A nanobody against an Acinetobacter TonB family protein

The target is a TonB family protein from Acinetobacter, possibly a single domain of it: QWSRSPRLTVSPKDLQGEARSVVVLIEAEEKGKITNVRVTRSSGIPSLDDKVVRAVRSAKVKPYMENGVAYPSIAEQPCEVTP

The starting binder is a nanobody, numbered sequentially along its chain: QVQLQESGGGLVMTGGSLRLSCAVSGRTDSISLMAWFRQAPGKEREFVSGMLWDFGLTYSADSVKDRFTISRDKTKNTVYLQMNSLKPEDTAVYYCAARVGSERVYRFRESDFDYWGQGTQVTVSS

Here is the predicted structure of the unmutated complex.
Amino acid sequence: QWSRSPRLTVSPKDLQGEARSVVVLIEAEEKGKITNVRVTRSSGIPSLDDKVVRAVRSAKVKPYMENGVAYPSIAEQPCEVTP
Amino acid sequence: QVQLQESGGGLVMTGGSLRLSCAVSGRTDSISLMAWFRQAPGKEREFVSGMLWDFGLTYSADSVKDRFTISRDKTKNTVYLQMNSLKPEDTAVYYCAARVGSERVYRFRESDFDYWGQGTQVTVSS
């Protein structure tokens, strides 16, 4: 989950008139800083994929905690974008 | 019901190379992670290198990331660990491990893996 949500501004032109989805793989440090974002399933629109990646890279996740200790994690995150 | 069998261990000189194999059998369609761990005498078992199975993406411990490479051959259901520039501190029993399931969060801690091989000994001499 997010401690600072991605901010994404999308126009109908960015979506080419259709709802789009992209799946990303997010790598995060133990304190929730996102250190890498990879597209694992493209939206079919490279410029939209790039916008999603940039928005996610500027976000933060809640740390994964186990027994009061924070750990780094890798998570698959589906992202849906609608007109 | 996943079975893992390591092979390829042995004695090698400092600076040498060795390739470990892990034969994977049983119900392999639900595997989500594969990894290599190692345990030196008197030490805890530690993560070496791992792979997110569906994506083919690989990750390695900092101590080995420039020297060890995990890979796979899907046609043979086999996972490999290529070990280059070996050092005496790499001496350990090396284990292959697998996680099954559909969870979308991935971690390479010992407790995250469901199935383990019996291990293969790697000894690096000076």

All complexes here are computer models, and the binding outcomes are predicted from them rather than measured.

Each mutant is built on the template, the best design so far, which at first is the starting nanobody. L57Q alters a CDR2 leucine that rests against target R38. The change decreases the binder's predicted affinity, and the template stays. The mutant has no reliable docking arrangement, so its contacts are unknown. Leucine may suit the hydrocarbon stem of the arginine better than a polar amide does.

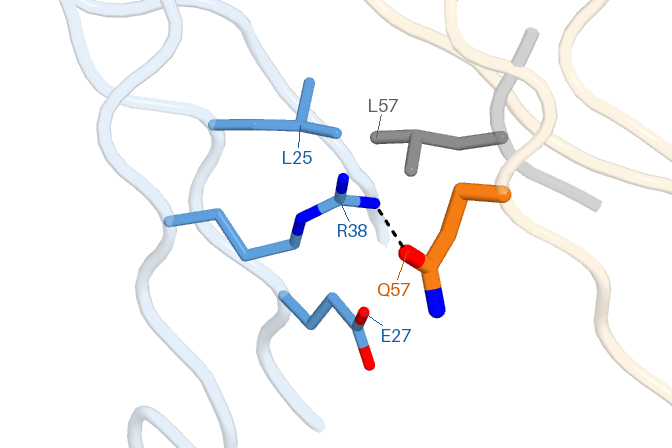
L57Q near target L25, E27 and R38, with the old side chain gray, the new one orange and target residues blue. Each close-up shows one of several predicted models, with close polar atoms joined by dashes; some don't hold up in repeat predictions, and the text doesn't count them.

The next mutant combines F55Q, L57D and Y106V. In CDR2, F55 touches target L25, T40 and E76, and L57 touches target R38. In CDR3, Y106 lies against target I74 and shares a backbone hydrogen bond with it. Predicted binding falls far below the template's, and the mutant is dropped. Its placement is uncertain. Losing two rings and a leucine probably strips away nonpolar contact, though no single change can be blamed.

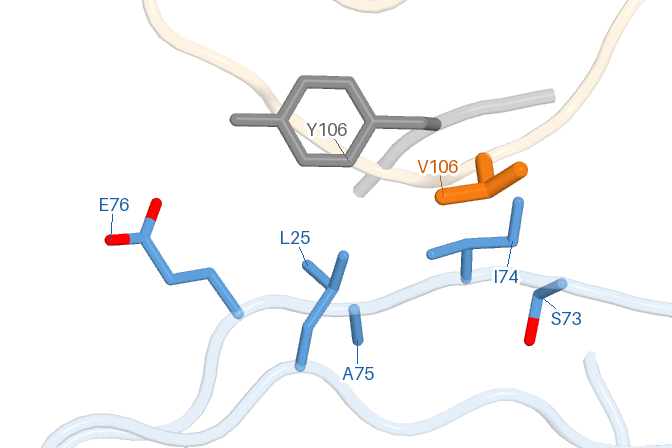
Y106V laid onto the template's pose, with target L25, S73, I74, A75 and E76.

L57W, Y106M and R107Y replace the residues that meet target R38, I74 and Y64, respectively. Modeled together, they appear to impair binding severely and are not kept. No trustworthy complex emerges. All three new side chains can make hydrophobic contacts, which suggests that shape matters as well as greasiness.

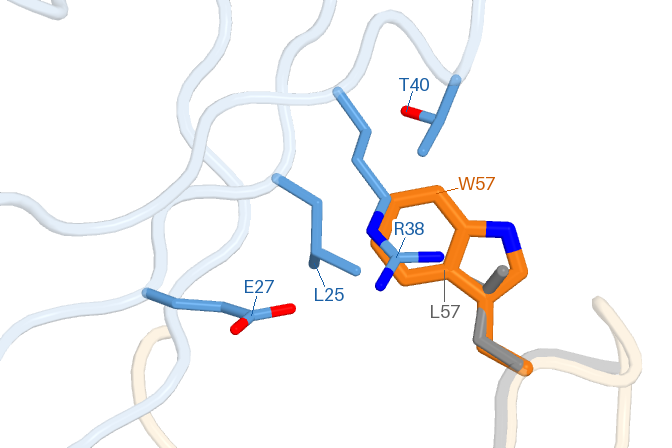
L57W laid onto the template's pose, with target L25, E27, R38 and T40.

F55D, Y59E and Y106V remove three aromatic rings from the interface. Among them is CDR2's Y59, which hydrogen-bonds to target E27 and leans on both E27 and I74. The mutant shows much poorer predicted binding and is set aside. The model cannot place it with confidence. Besides the lost rings, the two new acids may be repelled by target E76 and E27.

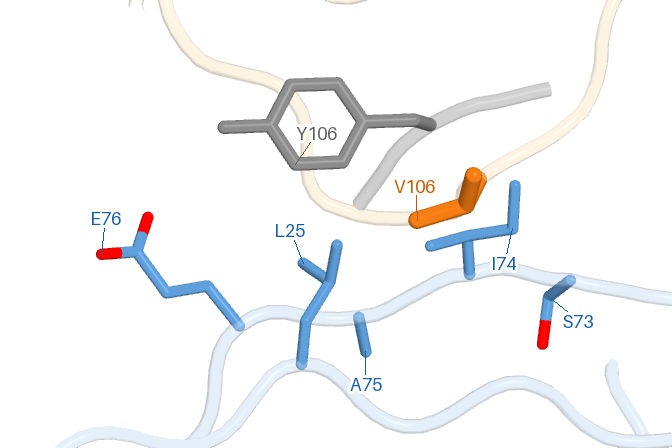
Y106V overlaid on the template's pose, beside target L25, S73, I74, A75 and E76.

F55Y adds a hydroxyl to the ring covering target L25, T40 and E76, while R107P replaces a CDR3 arginine that touches target Y64. The pair sharply decreases predicted affinity, so the template stands. Docking is unresolved. Proline could distort the loop beside Y106's backbone hydrogen bond, but its effect is not separated from that of F55Y.

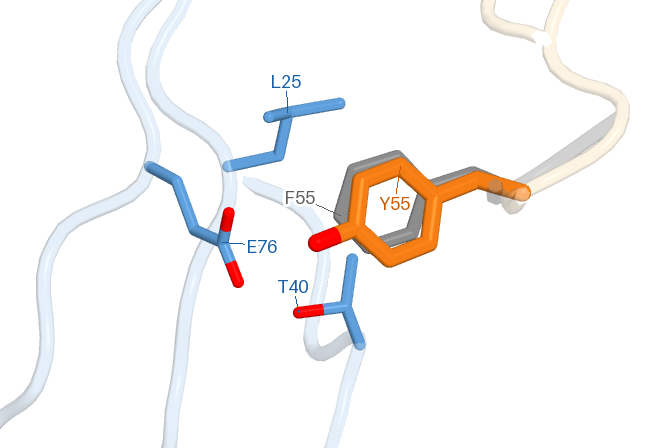
F55Y laid onto the template's pose, with target L25, T40 and E76.

R107M and R109N remove two positive charges from CDR3. R107 contacts target Y64, and R109 forms a salt bridge with target E66 while resting on Y71. This mutant is predicted to underperform the template and is discarded. It has no dependable pose. Asparagine is short and neutral and cannot form the salt bridge, which may account for part of the loss.

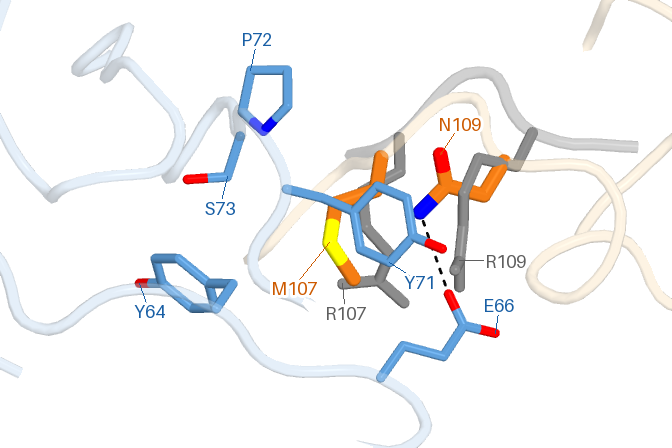
R107M and R109N with target Y64, E66, Y71, P72 and S73.

F108L shrinks a CDR3 residue that only grazes target I74. In the model it appears to impair binding greatly, and F108 is retained. The mutant's position on the target is unclear. So slight a contact does not explain the drop; the ring may instead support the loop's own shape.

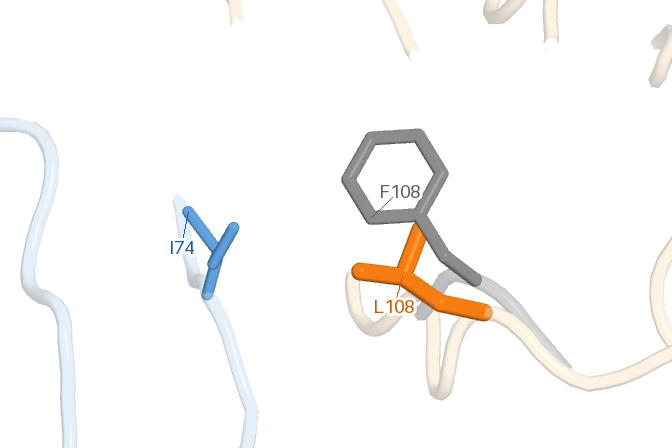
F108L laid onto the template's pose, with target I74.

F55T, Y59N and R104H come next. F55 covers target L25, T40 and E76, and Y59 meets target E27 and I74. R104, in CDR3, lies along target E76, their backbones joined by a hydrogen bond. The mutant shows far poorer computed binding and is not carried forward. No convincing complex is found. Each replacement is shorter than the original, so several contacts may be lost at once.

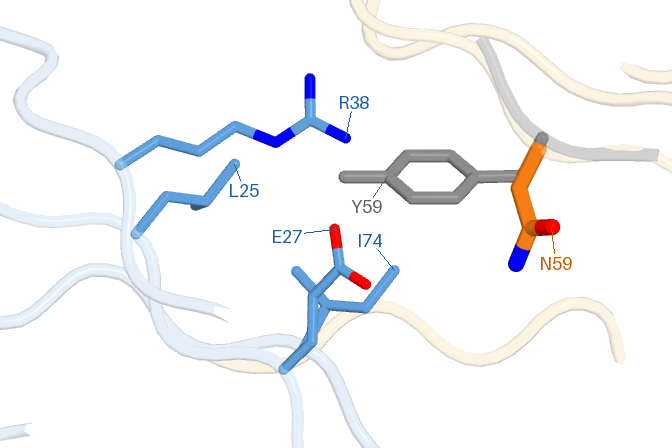
Y59N laid onto the template's pose, with target L25, E27, R38 and I74.

F108Y adds a hydroxyl to the ring that brushes target I74. The change greatly decreases predicted affinity and is rejected. Again the docking is uncertain. With both leucine and tyrosine faring badly, position 108 seems to need phenylalanine's particular size and nonpolar tip, perhaps for packing within the nanobody.

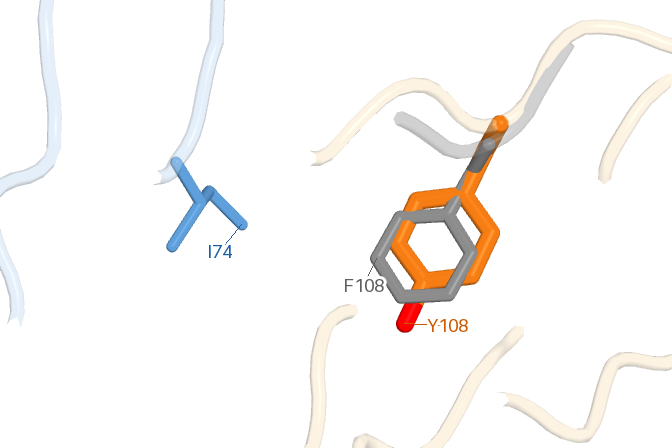
F108Y laid onto the template's pose, with target I74.

F55Y is now paired with Y59M, altering the ring over target L25, T40 and E76 and the tyrosine bonded to target E27. Predicted binding trails the template's, which remains in place. The new contacts cannot be read reliably. Methionine lacks a hydroxyl to offer E27, although F55Y may also contribute.

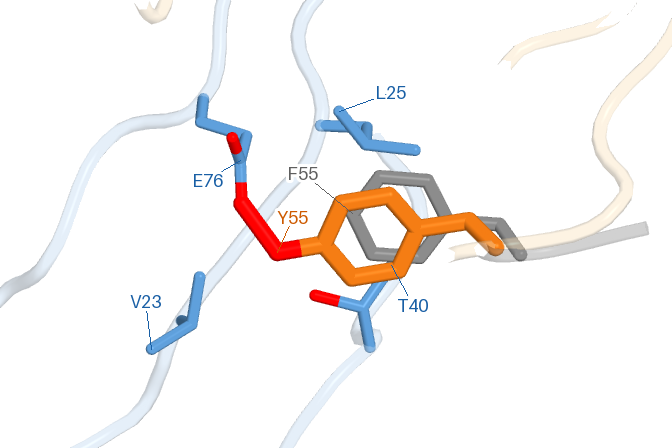
F55Y with target V23, L25, T40 and E76.

F55Y with Y59N alters the same two residues, which share the strand surface around target L25, E27 and I74. As modeled, the pair appears to impair binding, and it is dropped. This mutant also lacks a settled pose. Asparagine can donate a hydrogen bond but may be too short to reach E27 or cover I74.

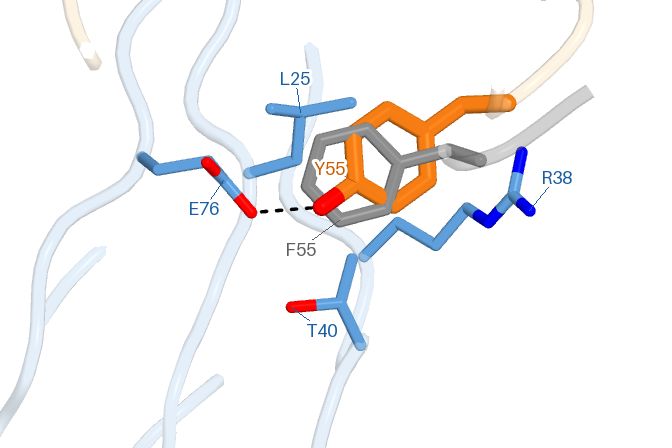
F55Y with target L25, R38, T40 and E76.

L57A trims the leucine against target R38 to a methyl group. The mutant shows much poorer predicted binding, so L57 stays. Its orientation on the target is undetermined. Given the glutamine result, this position appears to need both bulk and nonpolar character.

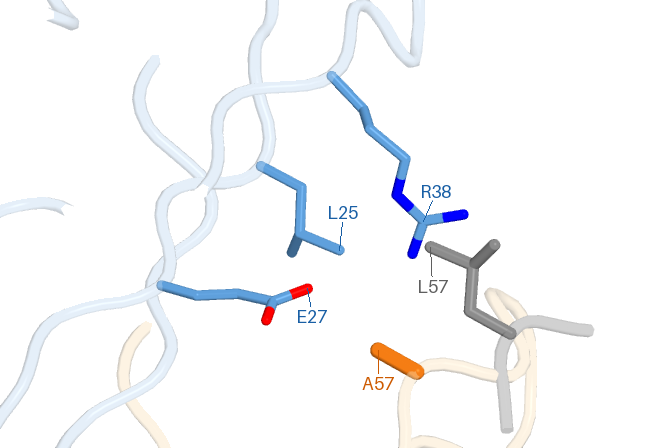
L57A with target L25, E27 and R38.

Y59L puts a branched aliphatic side chain in place of the tyrosine that touches target I74 and bonds to E27. It decreases predicted affinity by a wide margin and is not adopted. No credible docking results. Tyrosine's ring and hydroxyl probably both help, although their loss does not explain why the methionine and asparagine mutants, which also carry F55Y, suffer less.

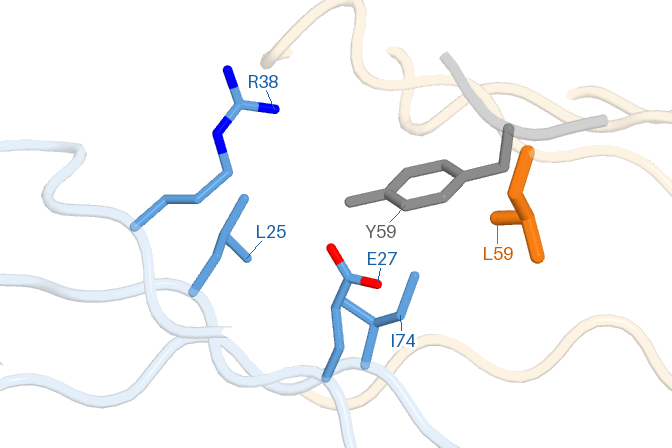
Y59L with target L25, E27, R38 and I74.

D54N neutralizes a CDR2 aspartate that has no lasting contact with the target. The mutant is predicted to outperform the template and takes its place. N54 makes no persistent contact either, so the gain looks indirect. Removing a negative charge may ease the approach to a surface bearing E27 and E76, or the amide may favor a useful loop shape.

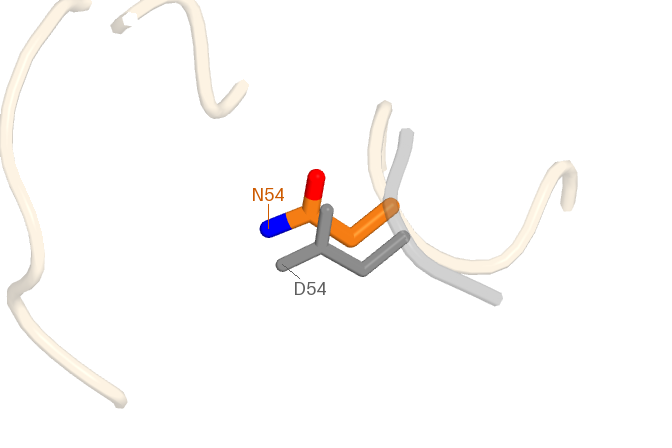
D54N, with no target residue close enough to be drawn.

V100T and Y106L both fall in CDR3. V100 has no regular target contact. In this template, Y106 touches target I74 and E76, with a backbone hydrogen bond to the former and another hydrogen bond to the latter. The modeled pair appears to enhance binding, and this mutant becomes the template.

The binder shifts on the target. T100 still makes no sustained contact, while L106 sits against target E27, S73 and I74 and bonds through its backbone to P72. Binder R99 gains a salt bridge to target E66, and binder S102 and R104 reach target Y64, the serine by a hydrogen bond. Binder L52, F55 and Y59 lose touch with target L25, T40 and I74, respectively. The new hold on the target's loop may outweigh these losses on its strands, but neither change can be credited alone.

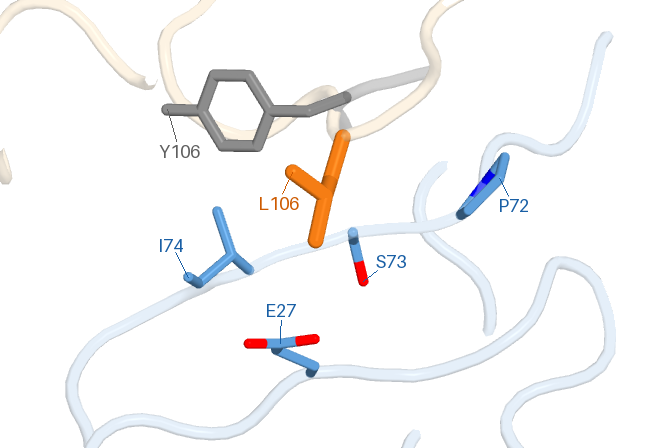
Y106L with target E27, P72, S73 and I74, the old binder laid onto the new pose.

R107L replaces an arginine that, in the shifted pose, lies against target Y71 and P72. The mutant shows far poorer predicted binding, and the template is unchanged. The model finds no secure placement. In this arrangement, arginine's reach or charge may be needed beside the target's loop.

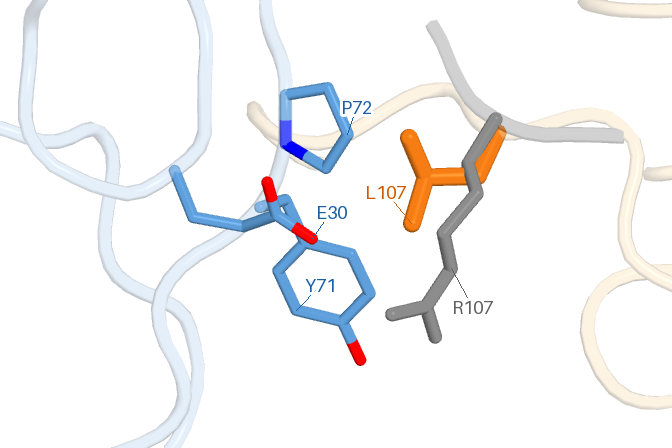
R107L laid onto the template's pose, with target E30, Y71 and P72.

L106P alters the leucine that touches target E27, S73 and I74 and is backbone-bonded to P72. The change steeply decreases predicted affinity and is discarded. The resulting complex is too uncertain to interpret. Proline has no backbone NH and restricts the chain, so it plausibly disrupts the pairing with the target.

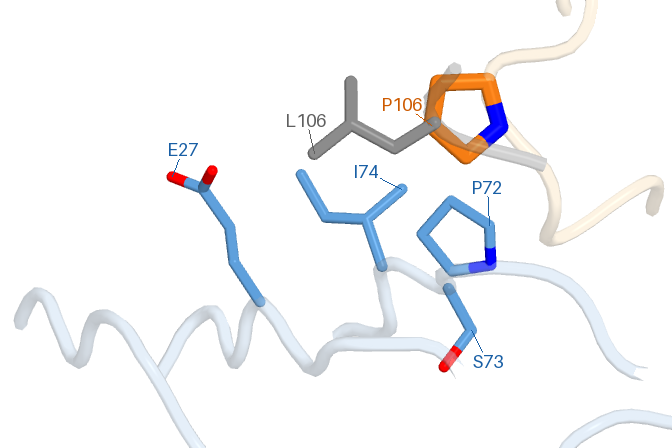
L106P with target E27, P72, S73 and I74.

S32N, L106Y and R107L are made together. S32, in CDR1, has no stable target contact; L106 meets target E27, P72, S73 and I74; and R107 meets target Y71 and P72. Predicted binding surpasses the template's, and the mutant becomes the new template.

The pose moves back toward the earlier one. Y106 regains its contacts and hydrogen bonds with target I74 and E76, L107 nestles against target Y64 and S73, and N32 makes no consistent contact. Binder L52, F55 and Y59 recover target L25, T40 and I74, while the links that binder R99, S102 and R104 had gained to the target's loop disappear. R107L was costly alone, so its effect evidently depends on context. Tyrosine at 106 may restore a pose in which leucine can lie against target Y64, though a role for S32N cannot be excluded.

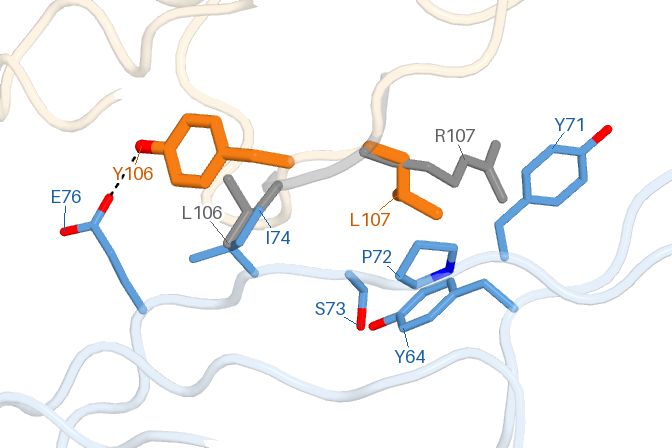
L106Y and R107L with target Y64, Y71, P72, S73, I74 and E76, the old binder laid onto the new pose.

L52F, L57Y and L107V replace three leucines. L52, in CDR2, touches target L25 and I74, L57 touches target R38, and L107 touches target Y64 and S73. In the model the combination appears to impair binding heavily, and it is not kept. No well-defined pose emerges. The two rings may crowd the strand surface, and valine may fall short of Y64.

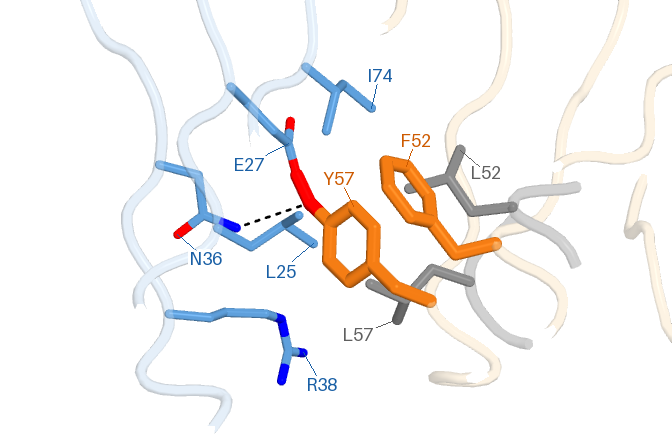
L57Y and L52F with target L25, E27, N36, R38 and I74.

The best design overall carries S32N, D54N, V100T and R107L, with tyrosine back at 106. It has a confidently modeled interface and is predicted to bind far better than the starting nanobody.

Its sequence is: QVQLQESGGGLVMTGGSLRLSCAVSGRTDSINLMAWFRQAPGKEREFVSGMLWNFGLTYSADSVKDRFTISRDKTKNTVYLQMNSLKPEDTAVYYCAARTGSERVYLFRESDFDYWGQGTQVTVSS

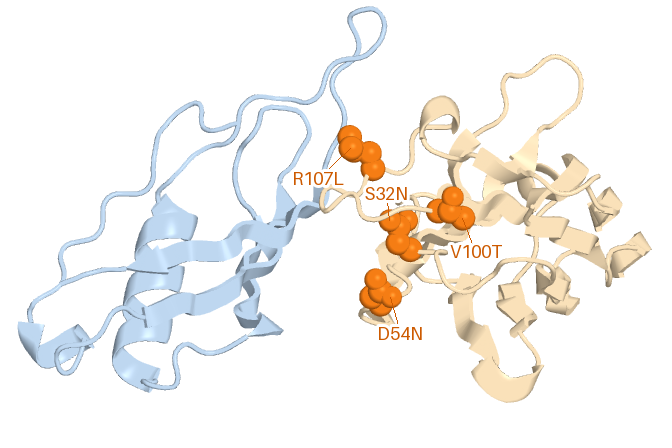
The final complex, with the target pale blue, the binder pale orange and side chains that differ from the start as orange spheres.

On this target's strands, the predictions favor nonpolar side chains of closely matched size: binder L52 and F55 over target L25, and binder L57 against target R38. They favor tyrosine at 59, covering target I74 and hydrogen-bonding to E27. In CDR3, binder R104 and Y106 pair backbone to backbone with target E76 and I74, and Y106 adds a hydrogen bond to E76. Leucine also serves at 106, in a shifted pose and alongside V100T.

At the target's loop, the favored arrangement sets binder V105 and L107 against Y64, binder R109 against E66 and Y71, and binder S111 in a hydrogen bond with E66. Leucine at 107 is supported only in the company of Y106 and N32. Away from direct contact, the models prefer asparagine to aspartate at 54, and they favor keeping F108 despite its marginal contact. They argue against shrinking L57 or making it polar, replacing Y59, and putting proline at 106. On the weaker evidence of combined changes, they also discourage proline at 107, acids facing target E27 or E76, and larger rings at 52 and 57.